Nanobody substitutions against an SprT-like domain-containing protein

The target, an SprT-like domain-containing protein: MNSPVETPYGAKVAFIRSRTAWATLFGEKPAEGVYGLCDWSGDTVCVGVFRGGLQTLCHECVHAALFILDGAGVDVTESNGEPLAYLTDFLFGKGRHALWATRACRPA

The starting nanobody, numbered sequentially rather than by an antibody scheme: QVQLVESGGGLVQPRGSLRLSCAASGFNIANGRVSWYRQAPGKEREMVSTIYAADGVTNYSDSVKGRFTISRDNAKNTVYLHMNSLKPEDTAVYYCNARYRNLNPWGQGTQVTVSS

Co-folded model of the target and the binder:
Amino acid sequence: MNSPVETPYGAKVAFIRSRTAWATLFGEKPAEGVYGLCDWSGDTVCVGVFRGGLQTLCHECVHAALFILDGAGVDVTESNGEPLAYLTDFLFGKGRHALWATRACRPA
Amino acid sequence: QVQLVESGGGLVQPRGSLRLSCAASGFNIANGRVSWYRQAPGKEREMVSTIYAADGVTNYSDSVKGRFTISRDNAKNTVYLHMNSLKPEDTAVYYCNARYRNLNPWGQGTQVTVSS
Repeated sequence: MNSPVETPYGAKVAFIRSRTAWATLFGEKPAEGVYGLCDWSGDTVCVGVFRGGLQTLCHECVHAALFILDGAGVDVTESNGEPLAYLTDFLFGKGRHALWATRACRPA
Repeated sequence: QVQLVESGGGLVQPRGSLRLSCAASGFNIANGRVSWYRQAPGKEREMVSTIYAADGVTNYSDSVKGRFTISRDNAKNTVYLHMNSLKPEDTAVYYCNARYRNLNPWGQGTQVTVSS
């Protein structure tokens, strides 16, 4: 499991690719058909990407950003949604690096 | 103030059905993980079912799989446990638990009694 990523809102985000690692934190293993999950573990939002690659990562990063902004009292409808957009973009970049860069992926 | 309130328990015949409700206040229930637990007399509290935050992925203990269904109504800020094909072994106090950020509230419990 990679070290949690700090956010400007005080919350941290951890990216998890293993259903077994998820079960260690949350006490239950996601079913085989579950592509991803987003849930709180203390002050850290855990983003699980078990199947579906970058599309799943994107999906769960939106949920993580919403959780973090809700916890910080930020109204996501104000400022034309810019806090949500920037935080989602930030988390996606960090998650892509955390989950794919460590596998020594080769460009096609 | 964060609070969970269970309701819907009662006395029911074997093979009967009940719906338990867990109404939340003080936080958005869709942003937390909500679980039903139960505790029979003389036994340890055990997990029955969980509905995960956001996407609403569900999980069930083997003892209730296929008979119980957990669901969430975001508009009512409420999680339900639909219990079908009830057995005497399902007799217990049922508790609702949520995990939301650093909060881990429990309800007071609702008694379910299945008797012939």

The target's site combined strand residues, including Leu37, Cys38, Asp39 and Trp40, with helical residues such as Phe26, Glu60, His63, Leu66, Phe67 and Asp70. Loops added Glu28, Gly42 and Asp43, so acidic groups lay among hydrophobic patches. The nanobody reached this surface with all three of its binding loops, CDR1, CDR2 and CDR3. Every structure here, and every gain, loss or tie, was a computational estimate rather than a measurement.

Binding by the first candidate, N102Q, was predicted to resemble that of the parent sequence, meaning the best design so far. In CDR3, glutamine rested against the target's Gly42 just as asparagine had, so the longer amide apparently added little. The substitution was not kept.

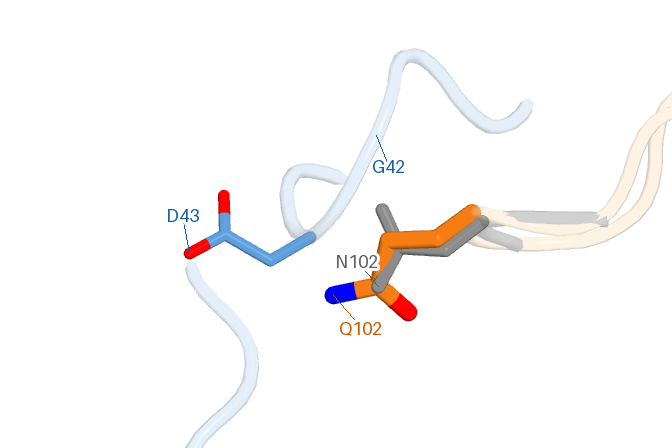
N102Q near the target's Gly42 and Asp43, with the old side chain gray, the new one orange and target residues blue. Dashes in these pictures mark polar contacts in a single prediction; the text goes by what most predictions agree on, which may be fewer bonds.

Following R33N, Y52E and A53E together, the nanobody was predicted to bind far more weakly, and it could not be placed reliably. In the parent, Arg33 of CDR1 had formed a salt bridge with the target's Asp39, while Tyr52 and Ala53 of CDR2 lay against its Leu37 and Phe67, respectively. Removing a positive charge and adding negative ones plausibly suited this acidic site poorly, though no single substitution could be blamed.

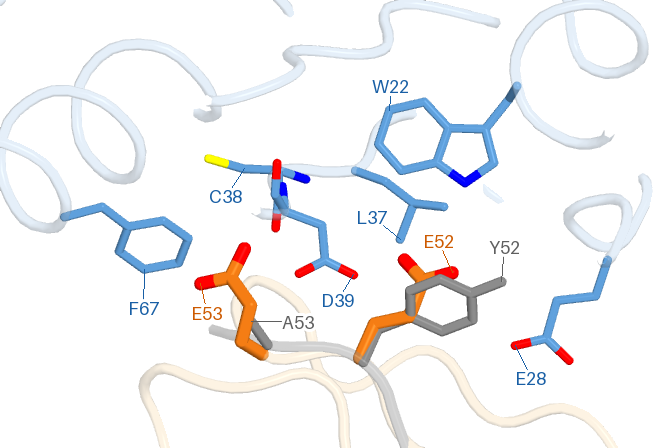
Y52E and A53E laid onto the earlier pose, near the target's Glu28, Leu37, Asp39 and Phe67.

When A54Y was tried, modelled binding held about steady. Ala54 in CDR2 had touched the target's His63 and Phe67, and tyrosine also reached Leu66. Elsewhere, the binder's Asn31 lost contact with that same Phe67, so gains and losses may have cancelled. The parent stayed.

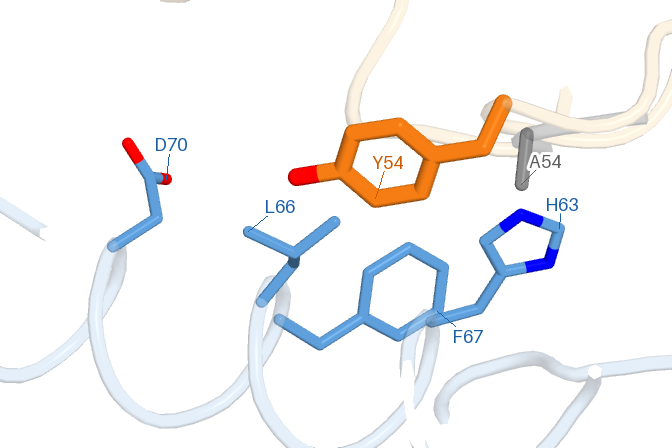
A54Y beside the target's His63, Leu66, Phe67 and Asp70.

Introducing T50R was predicted to raise binding greatly. Thr50 in CDR2 had hydrogen-bonded to the target's Glu28, and arginine made this a salt bridge. The binder's Arg33 and Tyr52 also settled against the target's Asp39. A long, positive side chain probably complemented this acidic region better, and the candidate became the parent sequence.

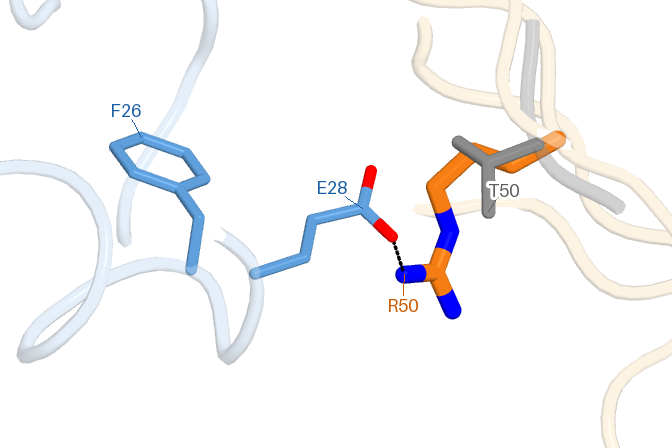
T50R beside the target's Phe26 and Glu28.

Binding by the A54M variant was predicted to fall far below that of the new parent. Like tyrosine earlier, methionine added the target's Leu66 to the contacts with His63 and Phe67. However, the binder's Asn31 and Arg33 lost hydrogen bonds to the target's Trp40, and its Ala53 lost one to Asp39. The extra packing may have come at the expense of the hold on the strand, and it was dropped.

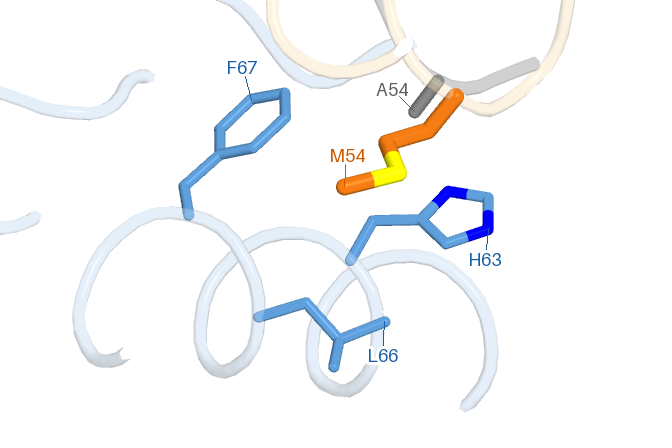
A54M beside the target's His63, Leu66 and Phe67.

Following A54D, V57D and Y100R, the nanobody was expected to bind much more weakly, and no dependable arrangement emerged. Ala54 and Val57 in CDR2 had covered the target's Phe67, Val34 and Leu37 between them, while Tyr100 in CDR3 had hydrogen-bonded to its Asp70. Charges are costly to bury against hydrophobic groups, a likely but unisolated cause. None of these substitutions was kept.

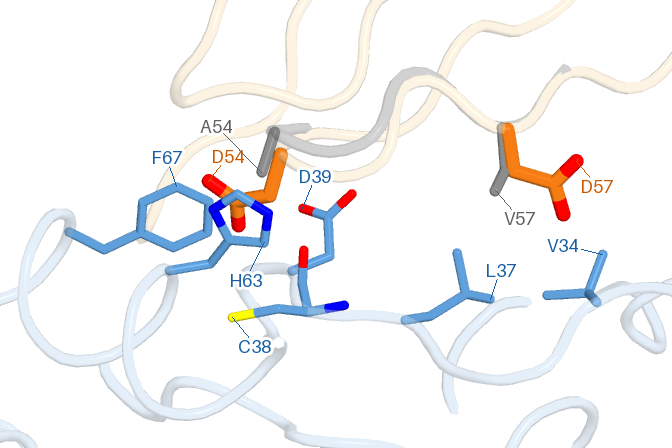
A54D and V57D laid onto the earlier pose, near the target's Val34, Leu37, His63 and Phe67.

With D55Y tried alone, modelled binding dropped sharply. Asp55 in CDR2 had hydrogen-bonded to the target's His59 and His63, although it sat near the like charge of Glu60. Tyrosine removed that repulsion but only leaned on the histidines, and the binder's Arg33 lost its bond to the target's Trp40 backbone. In this setting the ring apparently did not repay the lost bonds, and the parent stayed.

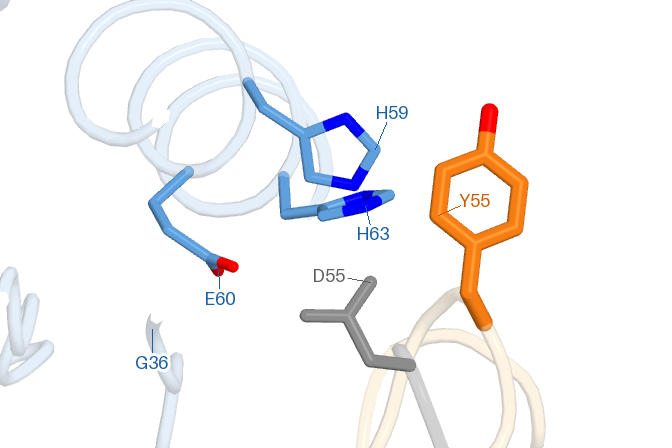
D55Y beside the target's His59, Glu60 and His63.

Introducing N31M, D55Y and Y100L together was predicted to raise binding. This time Tyr55 sat differently, against the target's Leu37, Glu60 and His63, with hydrogen bonds to Glu60 and the Cys38 backbone. In CDR1, Met31 gave up asparagine's hydrogen bond to the target's Asp70 but spread across Leu66, Phe67 and Asp70. Leu100 also surrendered a bond to Asp70 and only grazed the target. Meanwhile, the binder's Arg99 replaced Arg33 in the salt bridge with the target's Asp39.

Since D55Y alone had fared poorly, the accompanying substitutions may have let the ring find a better seat, though their separate contributions were unknown. All three were carried forward.

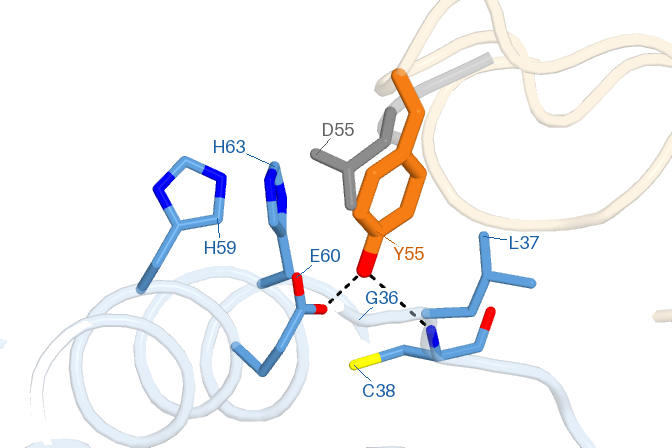
D55Y beside the target's Leu37, Cys38, Glu60 and His63.

Binding by the R99N variant was predicted to surpass that of this parent. Arg99 in CDR3 had lain against the target's Phe26 and Trp40 while pairing with Asp39. Asparagine hydrogen-bonded to Asp39 and kept a bond to the Trp40 backbone, and the binder's Arg33 regained its salt bridge. The smaller, neutral residue may have ended a competition between arginines for one carboxylate. This candidate became the parent even though Arg50 lost its salt bridge to the target's Glu28.

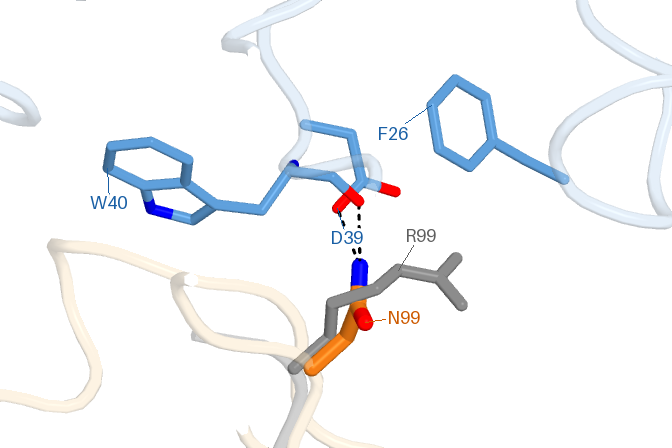
R99N beside the target's Phe26, Asp39 and Trp40.

Following M31F, R50T and L100Y, the nanobody was predicted to bind more weakly. Phe31 kept methionine's contacts, and Tyr100 restored the hydrogen bond to the target's Asp70. Thr50, however, scarcely reached the target's Glu28, whereas arginine had lain along it and bonded to the Phe26 backbone. Given the earlier T50R result, this reversal was a reasonable but unproven suspect. The parent was retained.

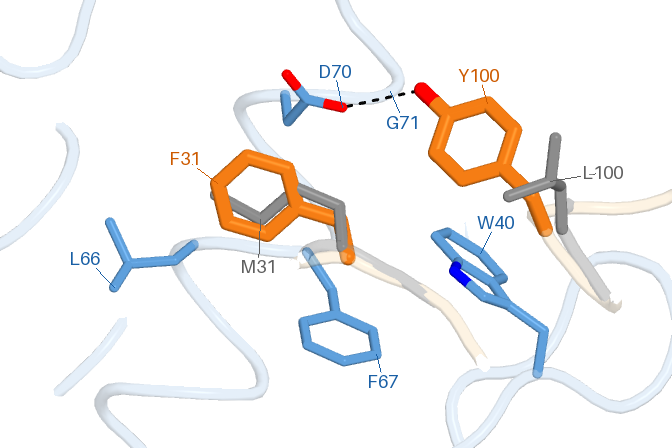
M31F and L100Y near the target's Trp40, Leu66, Phe67 and Asp70.

When Y52K was tried, modelled binding fell steeply. Tyr52 had nestled against the target's Trp22, Leu37 and Asp39 and hydrogen-bonded to Asp39, but lysine kept only the Leu37 contact. Even beside an acid, a positive charge seemed a poor replacement for a broad ring with a hydroxyl. Tyrosine stayed.

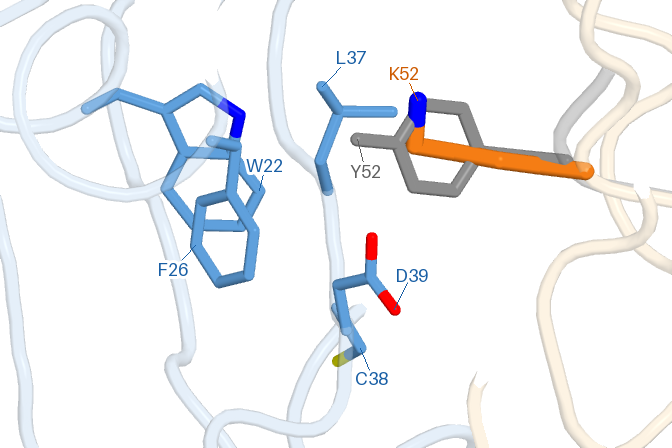
Y52K beside the target's Trp22, Leu37 and Asp39.

Introducing A54V was predicted to lower binding greatly. Alanine by now only brushed the target's His63, whereas valine pressed on both His63 and Leu37. The binder's Tyr52 lost its hydrogen bond to the target's Asp39, and Arg50 exchanged its bond to the Phe26 backbone for a salt bridge with Glu28. As with methionine, added bulk seemed to unsettle neighbouring contacts, although tyrosine had been tolerated in the starting design. Alanine was retained.

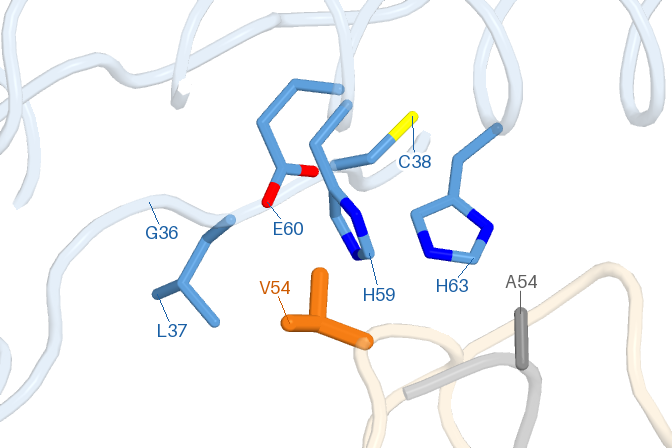
A54V, with the old binder laid onto the new pose, near the target's Leu37 and His63.

Binding by the candidate carrying M31F, Y55E and N99R was predicted to trail far behind that of the parent. Glu55 bonded to the target's His59 and His63 but put a negative charge back near Glu60. Phe31 lacked methionine's contact with the target's Leu66 and its backbone bond to Trp40, and Arg99 made only glancing contact with Asp39 and Trp40. Any of these could have contributed, and none was kept.

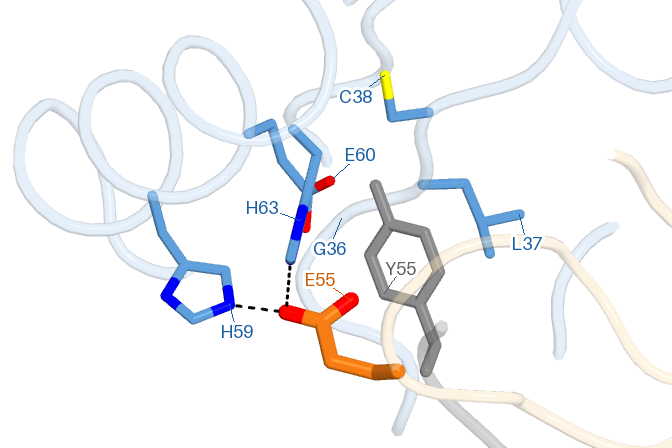
Y55E beside the target's His59, Glu60 and His63.

Following G32L, L100Q and N102D, the nanobody was expected to bind far more weakly. Positions 32, in CDR1, and 100 made little contact before or after. Asn102 had hydrogen-bonded to the backbone of the target's Gly42 and Asp43, whereas aspartate held no lasting contact. Repulsion from Asp43 was plausible, as was a change in loop shape on losing glycine, but the effects could not be separated. The parent stayed.

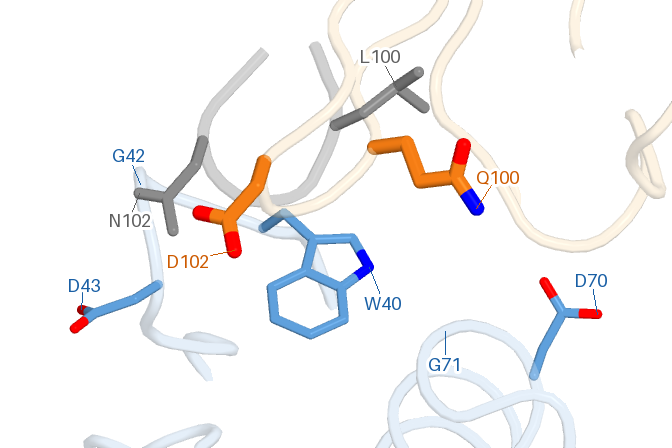
N102D and L100Q near the target's Trp40, Gly42 and Asp43.

With Y55M tried, modelled binding dropped. Methionine touched only the target's His59, giving up tyrosine's packing and its hydrogen bonds to Glu60 and the Cys38 backbone. This suggested that, in this parent, the ring and hydroxyl supplied something a flexible hydrophobic chain could not. Tyrosine was kept.

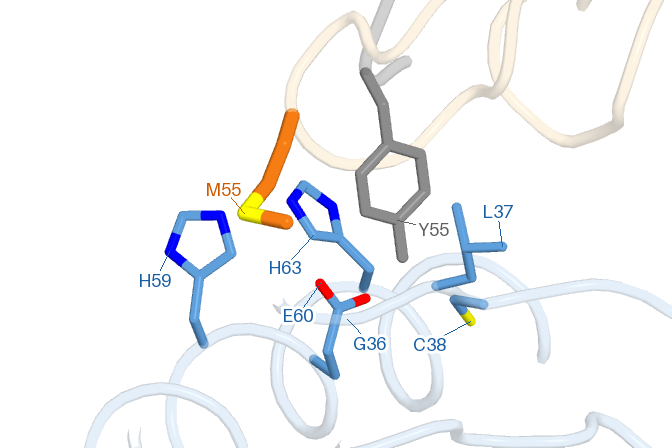
Y55M near the target's Cys38, His59, Glu60 and His63.

Introducing N102R was predicted to leave binding about the same. Arginine kept the backbone-to-backbone bond with the target's Gly42 and traded asparagine's bond to the Asp43 backbone for a salt bridge with its side chain. The exchange appeared roughly even, and the substitution was not adopted.

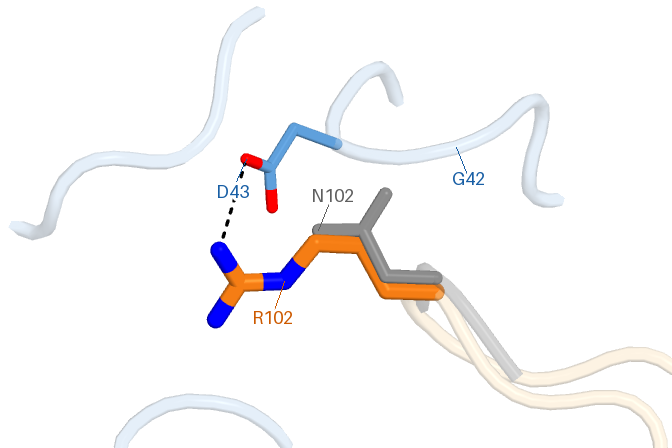
N102R beside the target's Gly42 and Asp43.

Binding by the R33Y variant was predicted to fall far short of the parent's, with no trustworthy placement on the target. Arg33 had lain against the target's Asp39 and formed a salt bridge that a neutral ring could not reproduce. Its loss was a likely cause, although there were no reliable new contacts to inspect. Arginine stayed.

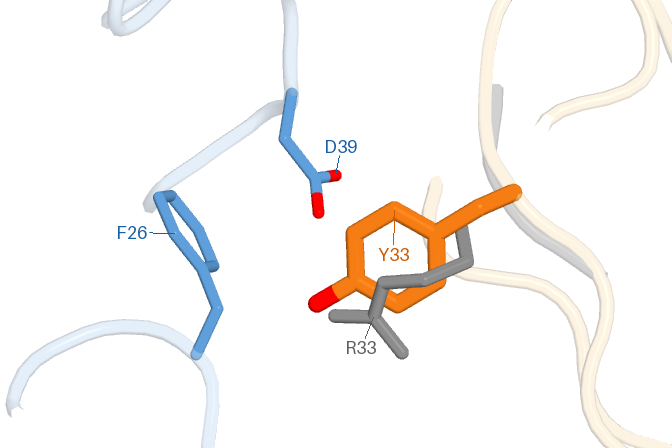
R33Y laid onto the earlier pose, near the target's Phe26 and Asp39.

The best design overall was therefore the candidate that added R99N. It carried N31M, T50R, D55Y, R99N and Y100L, had a confidently modelled interface, and was predicted to bind far better than the starting nanobody.

Its sequence was: QVQLVESGGGLVQPRGSLRLSCAASGFNIAMGRVSWYRQAPGKEREMVSRIYAAYGVTNYSDSVKGRFTISRDNAKNTVYLHMNSLKPEDTAVYYCNANLRNLNPWGQGTQVTVSS

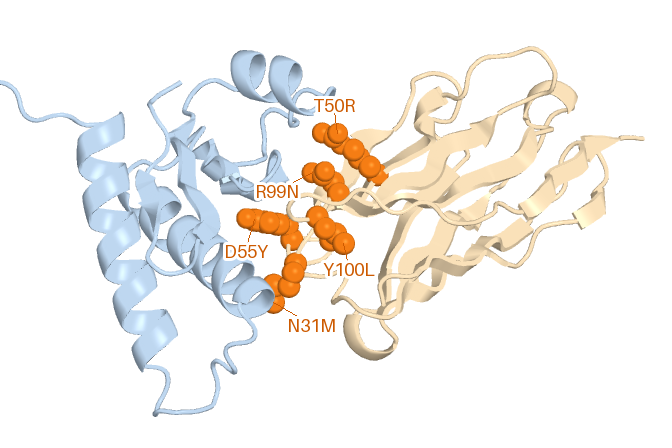
The whole final complex, with the target pale blue, the binder pale orange and side chains that differ from the start as orange spheres.

Taken together, the predictions favored a binder gathered around the target's Asp39 and Trp40, with arginine at position 33 for the salt bridge, tyrosine at 52 for packing and hydrogen bonding, and a small, neutral amide at 99. They favored arginine at 50, reaching the target's Phe26 and Glu28, and tyrosine at 55, bonding to its Cys38 and Glu60. That tyrosine was favored only alongside Met31, which covered the target's Leu66 and Phe67, and Leu100. Val57 supplied hydrophobic contact with the target's Val34 and Leu37, while position 102 tolerated amide or basic side chains.

The predictions argued against replacing Arg33 or Tyr52 and against enlarging Ala54, which never helped. Every candidate that added an acidic side chain also fared poorly, though always in combination with other substitutions. An extra contact or salt bridge did not by itself improve predicted binding, which seemed to depend on how well the rest of the interface stayed seated.